# Replacements in a nanobody against a BrnT family toxin

The target, a BrnT family toxin from Pseudomonadota: MKIEYDQNKREKTLLERGIDFARASEIFAGMHFTAEDCRQDYGEIRKITVGKLDARIVVMVWTPRGNGRRIISMRKANEREIKRFEKYLG

The starting nanobody, numbered sequentially along its chain: QVQLVESGGGLVQAEGSLRLSCLVSGDAVDFLGIGWYRQAPGKQREFVARINFEDYTNYADSVRGRFTISKDNSKKTLYLQMGSLQPEDTAVYYCRLNVNRDYWGQGTQVTVSS

Here is the predicted structure of the unmutated complex.
């Protein structure tokens, strides 16, 4: 599975949040939940995945790109989301 | 197993209001992607409204301003408050949960008389 992303956005997210888009395959390889996310999009299908990276619950927005996946954003789950999702993610 | 059960449909006069409910049961993450679709006789199923776990909402243009989607996580229930109903809103309304795959309810009939 090929992971794509905007390099500048990857670097900004890593600096500001300590989360690296380049590690998305680790999130997909573990326990995770994925749903469709179509907030006012211009015909592009977007997905939201809730999973784990380094024992932290993360929320990742991405879109399919042929055989690969393009990471659009990634953030830590907030306290309410952690409480909601931790029982499903182990 | 995830099960979705819609309720609250019925016959209502034009300009009237109706609130639909969708009870979500089973071992699912109830908040990731849930919404309402509808299908009128002889037409394709169409999107009505959606709410995600961040409480962002999205509406079809045909219902924006008239319908309101909401959820109550403690009751595992999704709602659709429908106002200013018109005959063209007549359809079977379906609840859809998208978590790893699609789950659909059996639908509830809404009939709007003129």
């Amino acid at each position: 599975m090929k992971i794509e992303y905007d390099q500048n956005k990857r670097e900004k997210t890593l600096l500001e949040r300590g989360i690296d888009f380049a590690r998305a395959s680790e999130i997909f390889a573990g326990m995770h939940f994925t749903a469709e996310d179509c907030r006012q999009d211009y015909g592009e299908i977007r997905k939201i995945t809730v999973g784990k990276l380094d024992a932290r619950i993360v929320v990742m927005v991405w879109t399919p790109r042929g055989n690969g996946r393009r990471i659009i954003s990634m953030r830590k789950a907030n306290e309410r989301e952690i409480k909601r999702f931790e029982k499903y993610l182990g | 197993q995830v099960q979705l059960v819609e309720s609250g449909g019925g016959l209502v006069q034009a300009e009237g209001s109706l609130r639909l409910s969708c009870l979500v049961s089973g071992d699912a993450v109830d908040f990731l992607g849930i919404g309402w679709y509808r299908q009128a006789p002889g037409k394709q199923r169409e999107f009505v409204a959606r709410i995600n776990f961040e409480d962002y909402t999205n509406y079809a243009d045909s219902v924006r301003g008239r319908f309101t989607i909401s959820k109550d996580n403690s009751k595992k229930t999704l709602y659709l408050q429908m106002g200013s109903l018109q005959p063209e809103d007549t359809a079977v309304y379906y609840c859809r949960l998208n978590v790893n795959r699609d789950y659909w309810g059996q639908g509830t009939q809404v009939t709007v008389s003129s």

None of these binders has been made or tested, so every structure and outcome here is a prediction.

## G to S at position 33, N to D at position 100

Binder G33 grazes target A35, while binder N100, in CDR3, rests on target F33 and hydrogen-bonds to the T34 backbone. Does replacing both gain or lose affinity relative to the start?

It loses a great deal of predicted affinity, and no reliable binding pose emerges. A new negative charge beside the target backbone may be unwelcome, though either replacement could be responsible.

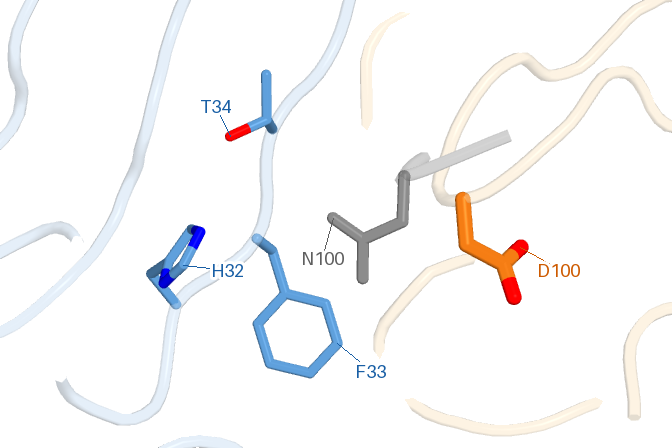
N to D at position 100, laid onto the earlier pose, with the old side chain gray, the new one orange and target H32, F33 and T34 blue. The close-ups each come from a single predicted structure, whose polar contacts are dashed; only those that persist from model to model count as bonds in the text.

## V to Y at position 29, N to S at position 100

Binder V29, in CDR1, nestles among target F33, F85 and Y88, and binder N100 bonds to target T34. Can these replacements be regarded as beneficial?

No, they are predicted to be very detrimental, leaving the pose uncertain. Tyrosine may crowd the aromatic cluster, and serine may be too short to bond as asparagine does.

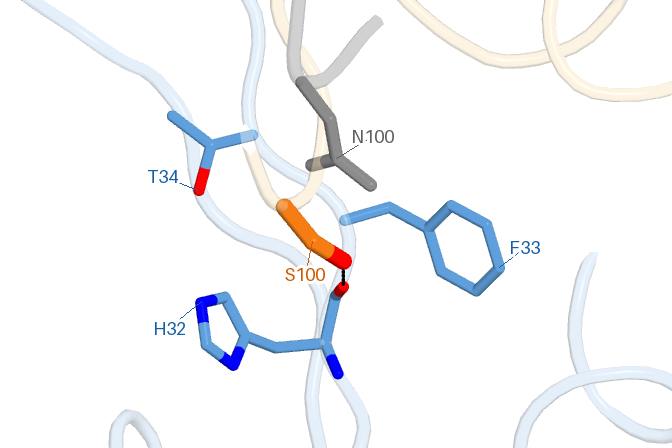
N to S at position 100, beside target H32, F33 and T34.

## N to D at position 58, N to S at position 98

Binder N58 hydrogen-bonds to target Q40 and the C38 backbone. Binder N98 lies against target A35 and E36, bonding to the latter's backbone. Would switching to this design improve binding?

No, it is a predicted setback, with no dependable pose. Both replacements remove an amide, so lost hydrogen bonds are a plausible cause.

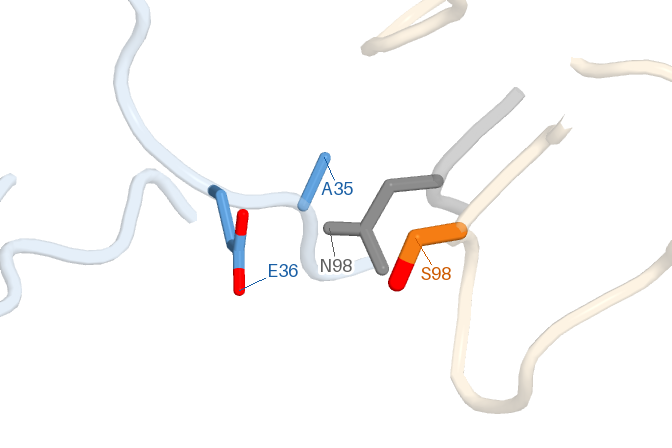
N to S at position 98, beside target A35 and E36.

## A to G at position 28, V to P at 29, D to L at 30, N to D at 58

The binder's A28 backbone bonds to target Y88, its V29 meets the aromatic cluster, its D30 has no steady partner, and its N58 bonds to target C38 and Q40. Does this design hold on more tightly?

Seemingly yes: predicted binding improves, and it becomes the current lead. Binder G28 and P29 keep the old contacts, L30 stays free, and D58 only brushes target C38. Binder D27 gains a hydrogen bond to target Y88. Flexible glycine beside rigid proline may shape CDR1 favorably, although no single replacement can be credited.

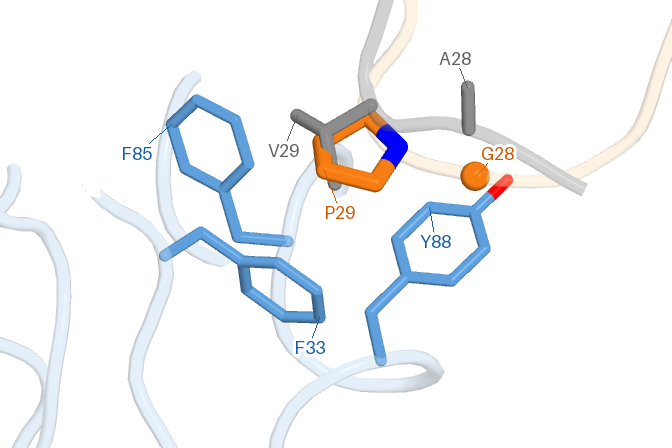
V to P at position 29 and A to G at 28, with target F33, F85 and Y88.

## G to L at position 28, V to F at position 99

Binder G28 bonds through its backbone to target Y88, and binder V99 leans on target F33. Is this design better, worse or the same as the current lead?

Much worse, by prediction, and it cannot be placed reliably. Both replacements add bulk, perhaps more than these sites can hold.

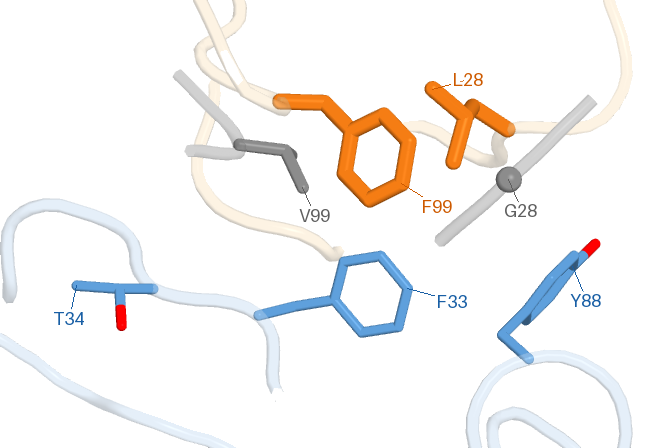
V to F at position 99 and G to L at 28, laid onto the earlier pose beside target F33, T34 and Y88.

## P to L at position 29, L to F at 32, F to W at 53, D to Y at 58

Binder P29 meets the aromatic cluster, and binder L32 covers target F33, T34, A35 and F85. In CDR2, F53 sits among target I48, V59, E81 and F85, bonding through backbone to R84, while binder D58 skims target C38. Does enlarging all four gain or lose affinity?

It loses predicted affinity. Binder F32 adds target V50 and binder Y58 settles on target C38, but binder L29 keeps only target F33. Binder W53 loses target V59 and the R84 bond, and the binder's D27 bond also goes. Larger side chains may keep the loops from seating fully.

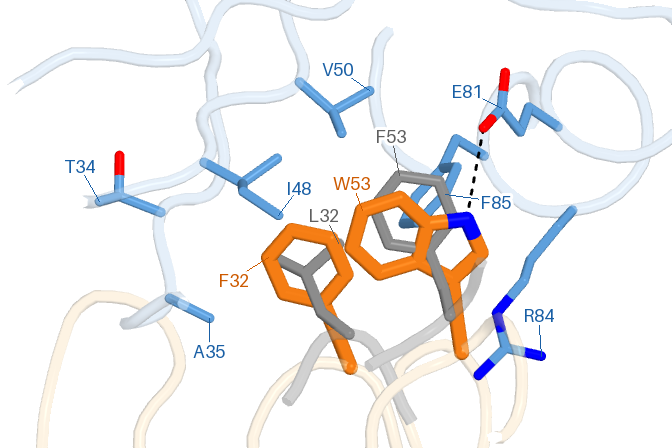
F to W at position 53 and L to F at 32, with target residues including I48, V50, R84 and F85.

## G to L at position 33, N to G at position 52

Binder G33 hardly reaches target A35, while binder N52 bonds to target D37 and touches C38. Can this pair be regarded as beneficial?

Yes, it is predicted to help, and both replacements enter the current lead. Binder L33 lies against target E36 and C38, while binder G52 has no lasting contact. Leucine plausibly fills empty space, which may outweigh losses elsewhere, including the salt bridge from binder R50 to target E36.

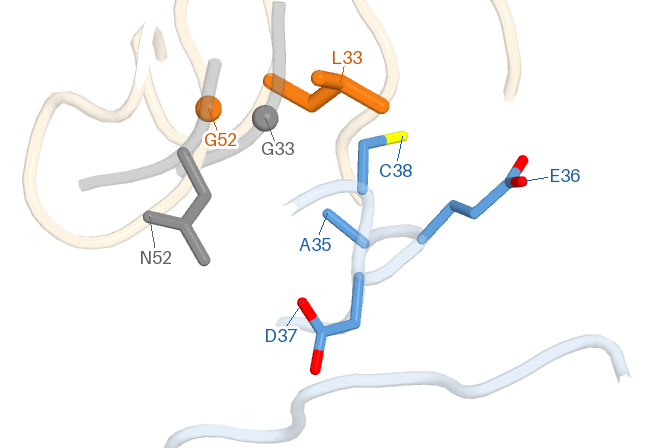
G to L at position 33 and N to G at 52, along target A35 through C38.

## N to Y at position 98, N to Q at position 100

Binder N98 and N100 hydrogen-bond to the target backbone at E36 and T34. Would trading the current lead for this design improve binding?

No, it is a large predicted setback, without a trustworthy pose. Glutamine keeps the amide but lengthens its reach, and tyrosine discards it, so both may miss the strand's fixed bonding partners.

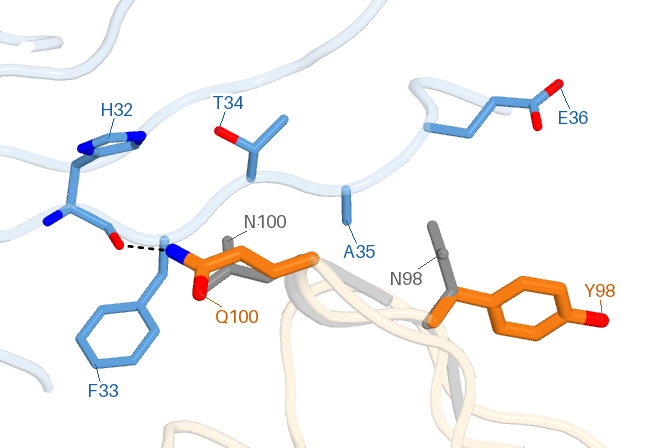
N to Q at position 100 and N to Y at 98, along target H32 through E36.

## P to F at position 29, R to L at position 96

Binder P29 contacts target F33, F85 and Y88, and binder R96 just reaches target E36. Does this design hold on more tightly?

Seemingly not; its predicted grip loosens. Binder F29 only grazes target Y88, and binder L96 finds no steady partner. Binder L30 moves onto target F85 and Y88, suggesting that the loop shifts to accommodate the new ring.

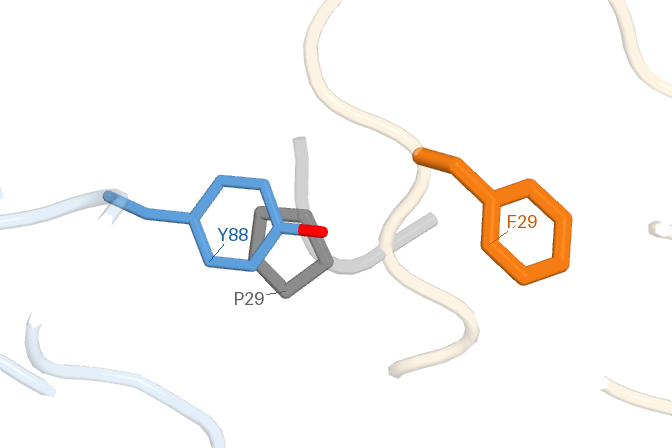
P to F at position 29 near target Y88, with the old binder laid onto the new pose.

## P to L at position 29, Y to R at 56, N to D at 98 and 100

Binder P29 sits on the aromatic cluster, binder Y56 lies on target C38 and R39, and both asparagines bond to the target strand. Is this design better, worse or the same?

Far worse in the prediction, with no convincing pose. Repulsion may contribute, since arginine would approach target R39 and the aspartates would lie near target E36.

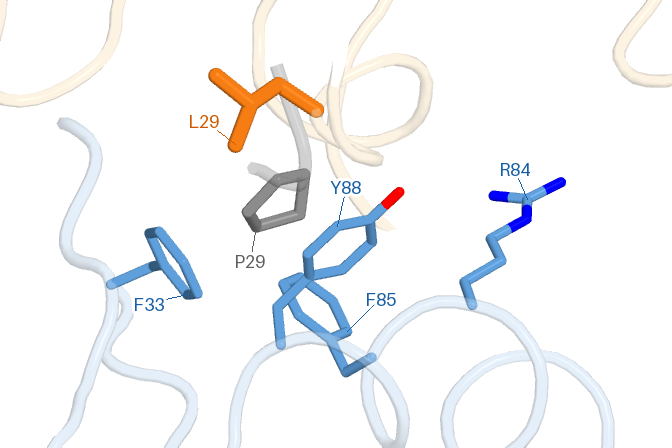
P to L at position 29, with target F33, R84, F85 and Y88.

## P to I at position 29, L to S at position 33

Binder P29 touches the three aromatic rings, and binder L33 covers target E36 and C38. Does this design gain or lose affinity?

It loses modelled affinity. Binder I29 makes just a backbone hydrogen bond to target Y88, and binder S33 scarcely meets target A35. Small, polar serine probably leaves empty the space that leucine fills.

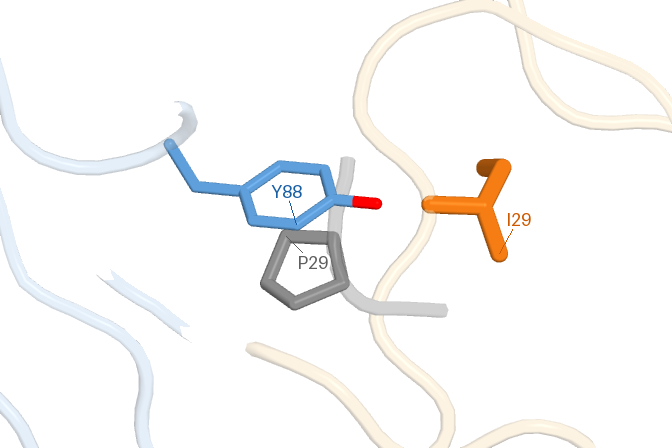
P to I at position 29 near target Y88, with the old binder laid onto the new pose.

## G to A at position 28, P to I at 29, L to D at 30, L to S at 33

In the binder, G28 bonds to target Y88, P29 meets the aromatic cluster, L30 is free, and L33 rests on target E36 and C38. Can these replacements be regarded as beneficial?

No, they are computed to be detrimental. Binder I29 keeps the aromatic contacts and binder D30 gains a backbone bond to target R84, but binder A28 disengages and binder S33 only skims target A35. Losing L33 is again a plausible cost, though it is not isolated.

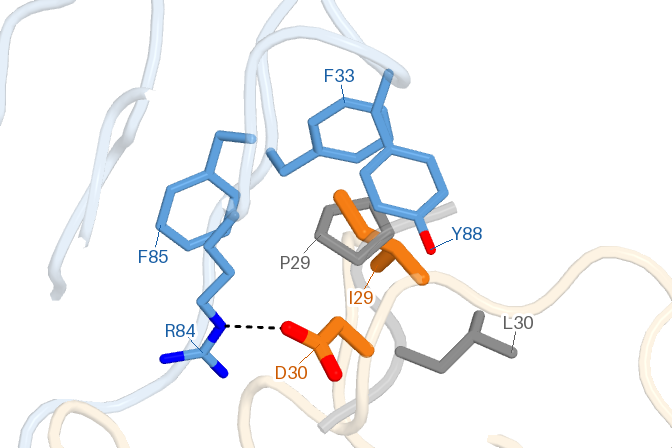
P to I at position 29 and L to D at 30, with target F33, R84, F85 and Y88.

## V to P at position 99, N to T at position 100

Binder V99 touches target F33, and binder N100 pairs backbone to backbone with target T34. Would adopting this design improve binding?

No, a severe setback is predicted, and the pose is unresolved. Proline restricts the backbone and threonine branches close to it, which could distort the pairing.

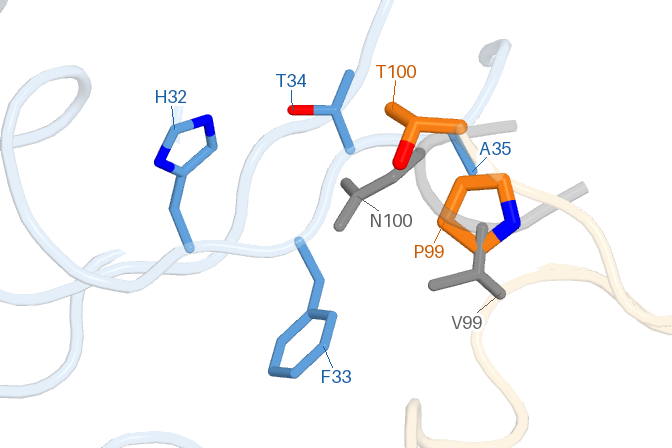
N to T at position 100 and V to P at 99, along target H32 through A35.

## G to N at position 52, D to G at position 55

Neither G52 nor D55 of the binder steadily contacts the target. Does replacing them give a tighter hold?

Seemingly yes: predicted binding improves, making this the current lead. The restored binder N52 rests on target C38, while binder G55 stays unengaged. Binder L30 now lies against target R84, F85 and Y88, as binder P29 leaves target F85. Glycine may ease the CDR2 turn, but the contacts do not explain why CDR1 shifts.

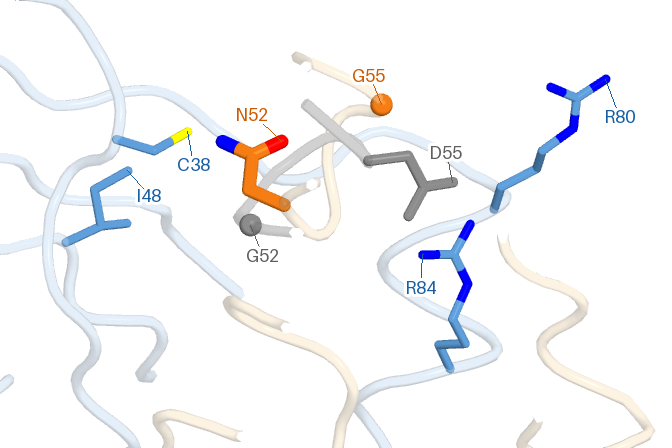
G to N at position 52 and D to G at 55, with target C38, I48, R80 and R84.

## L to F at position 30, L to I at position 33

Binder L30 contacts target R84, F85 and Y88, and binder L33 contacts target E36 and C38. Is this design better, worse or the same as the current lead?

Its predicted binding is much worse. Binder F30 loses steady contact, binder I33 shifts to target A35 and D37, and binder N52 leaves target C38. Both new residues are hydrophobic, so shape probably matters here as well as greasiness.

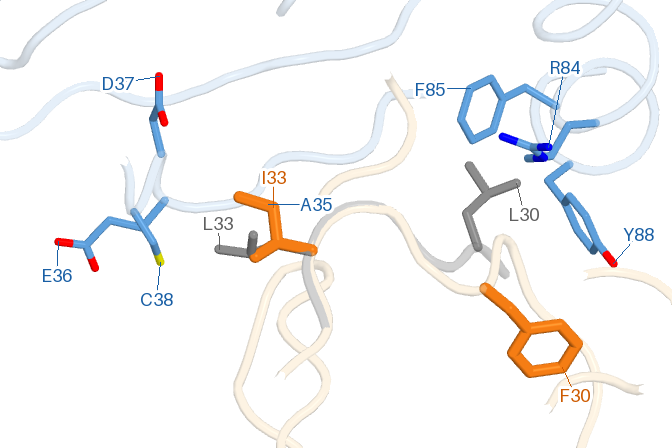
L to I at position 33 and L to F at 30, with target A35 through C38, R84, F85 and Y88.

## L to F at position 33, R to D at position 50

Binder L33 rests on target E36 and shares target C38 with binder R50. Does this design gain or lose affinity?

Predicted affinity falls sharply. The binder's new F33 meets target A35 and D37, its D50 merely brushes target D37 and R39, and its L30 comes off the target helix. The ring may be too large, and the new acid may repel target D37.

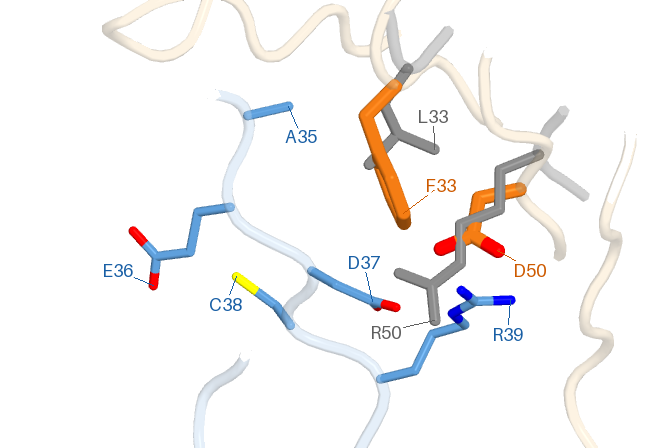
L to F at position 33 and R to D at 50, along target A35 through R39.

## G to N at position 28, L to W at 32, Y to F at 56, D to S at 58

Binder L32 covers target F33, T34, A35 and F85, and binder Y56 lies on target R39. Binder G28 and D58 graze target Y88 and C38, respectively. Can these replacements be regarded as beneficial?

No, they are expected to be strongly detrimental. Binder N28, F56 and S58 keep similar contacts, but binder W32 leaves target F33 for I48 and V50, while binder F53 loses target I48 and V59. Tryptophan may be pushing F53 off its hydrophobic patch.

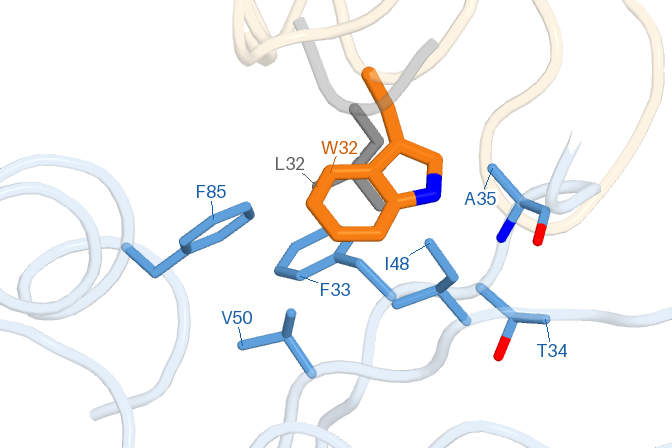
L to W at position 32, with target F33, T34, A35, I48, V50 and F85.

## P to E at position 29, F to Y at position 53

Binder P29 has a backbone bond to target Y88, and binder F53 sits among target I48, V59, E81 and F85. Would swapping the current lead for this design improve binding?

No, it is a predicted setback. Binder E29 and Y53 hydrogen-bond to target Y88 and E81, respectively, but Y53 loses target V59 and the backbone bond to R84. Binder E54 also loses its salt bridge to target R75. The hydroxyl may draw the ring away from its nonpolar seat.

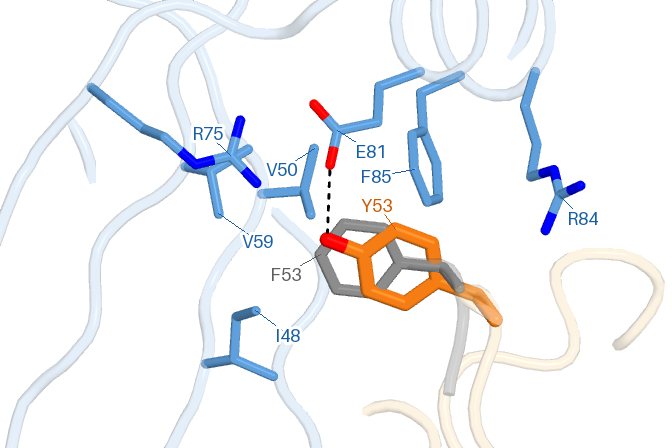
F to Y at position 53, with target residues including I48, V59, R75 and E81.

## Which design comes out ahead?

The best is the lead that gains N52 and G55, predicted to bind far better than the start, with a confidently modelled interface. It carries A to G at position 28, V to P at 29, D to L at 30, G to L at 33, D to G at 55 and N to D at 58.

Its sequence: QVQLVESGGGLVQAEGSLRLSCLVSGDGPLFLLIGWYRQAPGKQREFVARINFEGYTDYADSVRGRFTISKDNSKKTLYLQMGSLQPEDTAVYYCRLNVNRDYWGQGTQVTVSS

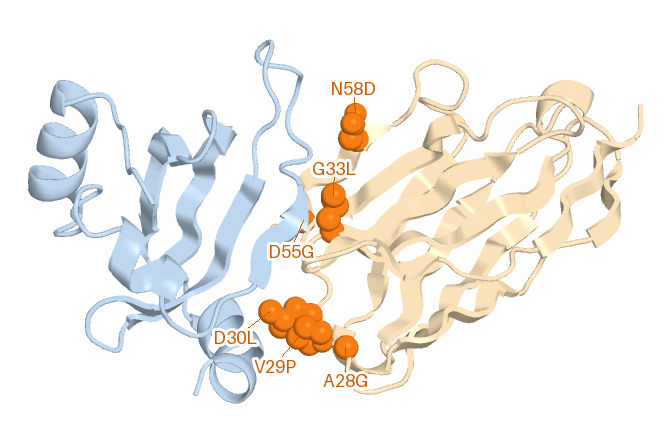
The final complex, with the target pale blue, the binder pale orange and side chains that differ from the start as orange spheres.

## What does this target want from a binder?

The predictions favor closely fitted hydrophobic side chains: binder L30 on target R84, F85 and Y88, binder L32 between the target strand and F85, binder L33 on target E36 and C38, and binder F53 reaching target I48 and V59. Binder G28, P29 and G55 may help by shaping the loops.

They also favor keeping binder N98 and N100, whose short amides bond to the target backbone, with V99 between them on target F33. Binder R50, N52 and Y56 cover target C38 and R39. Salt bridges join binder E54 to target R39 and R75, and binder R96 to target E36.

Designs fare worse in the predictions when they alter binder positions 98 to 100, put aromatic rings at 29, 30, 32 or 33, shrink L33 to serine, enlarge F53 or place an acid at 50. Because every design changes several residues, these preferences are inferred from combinations.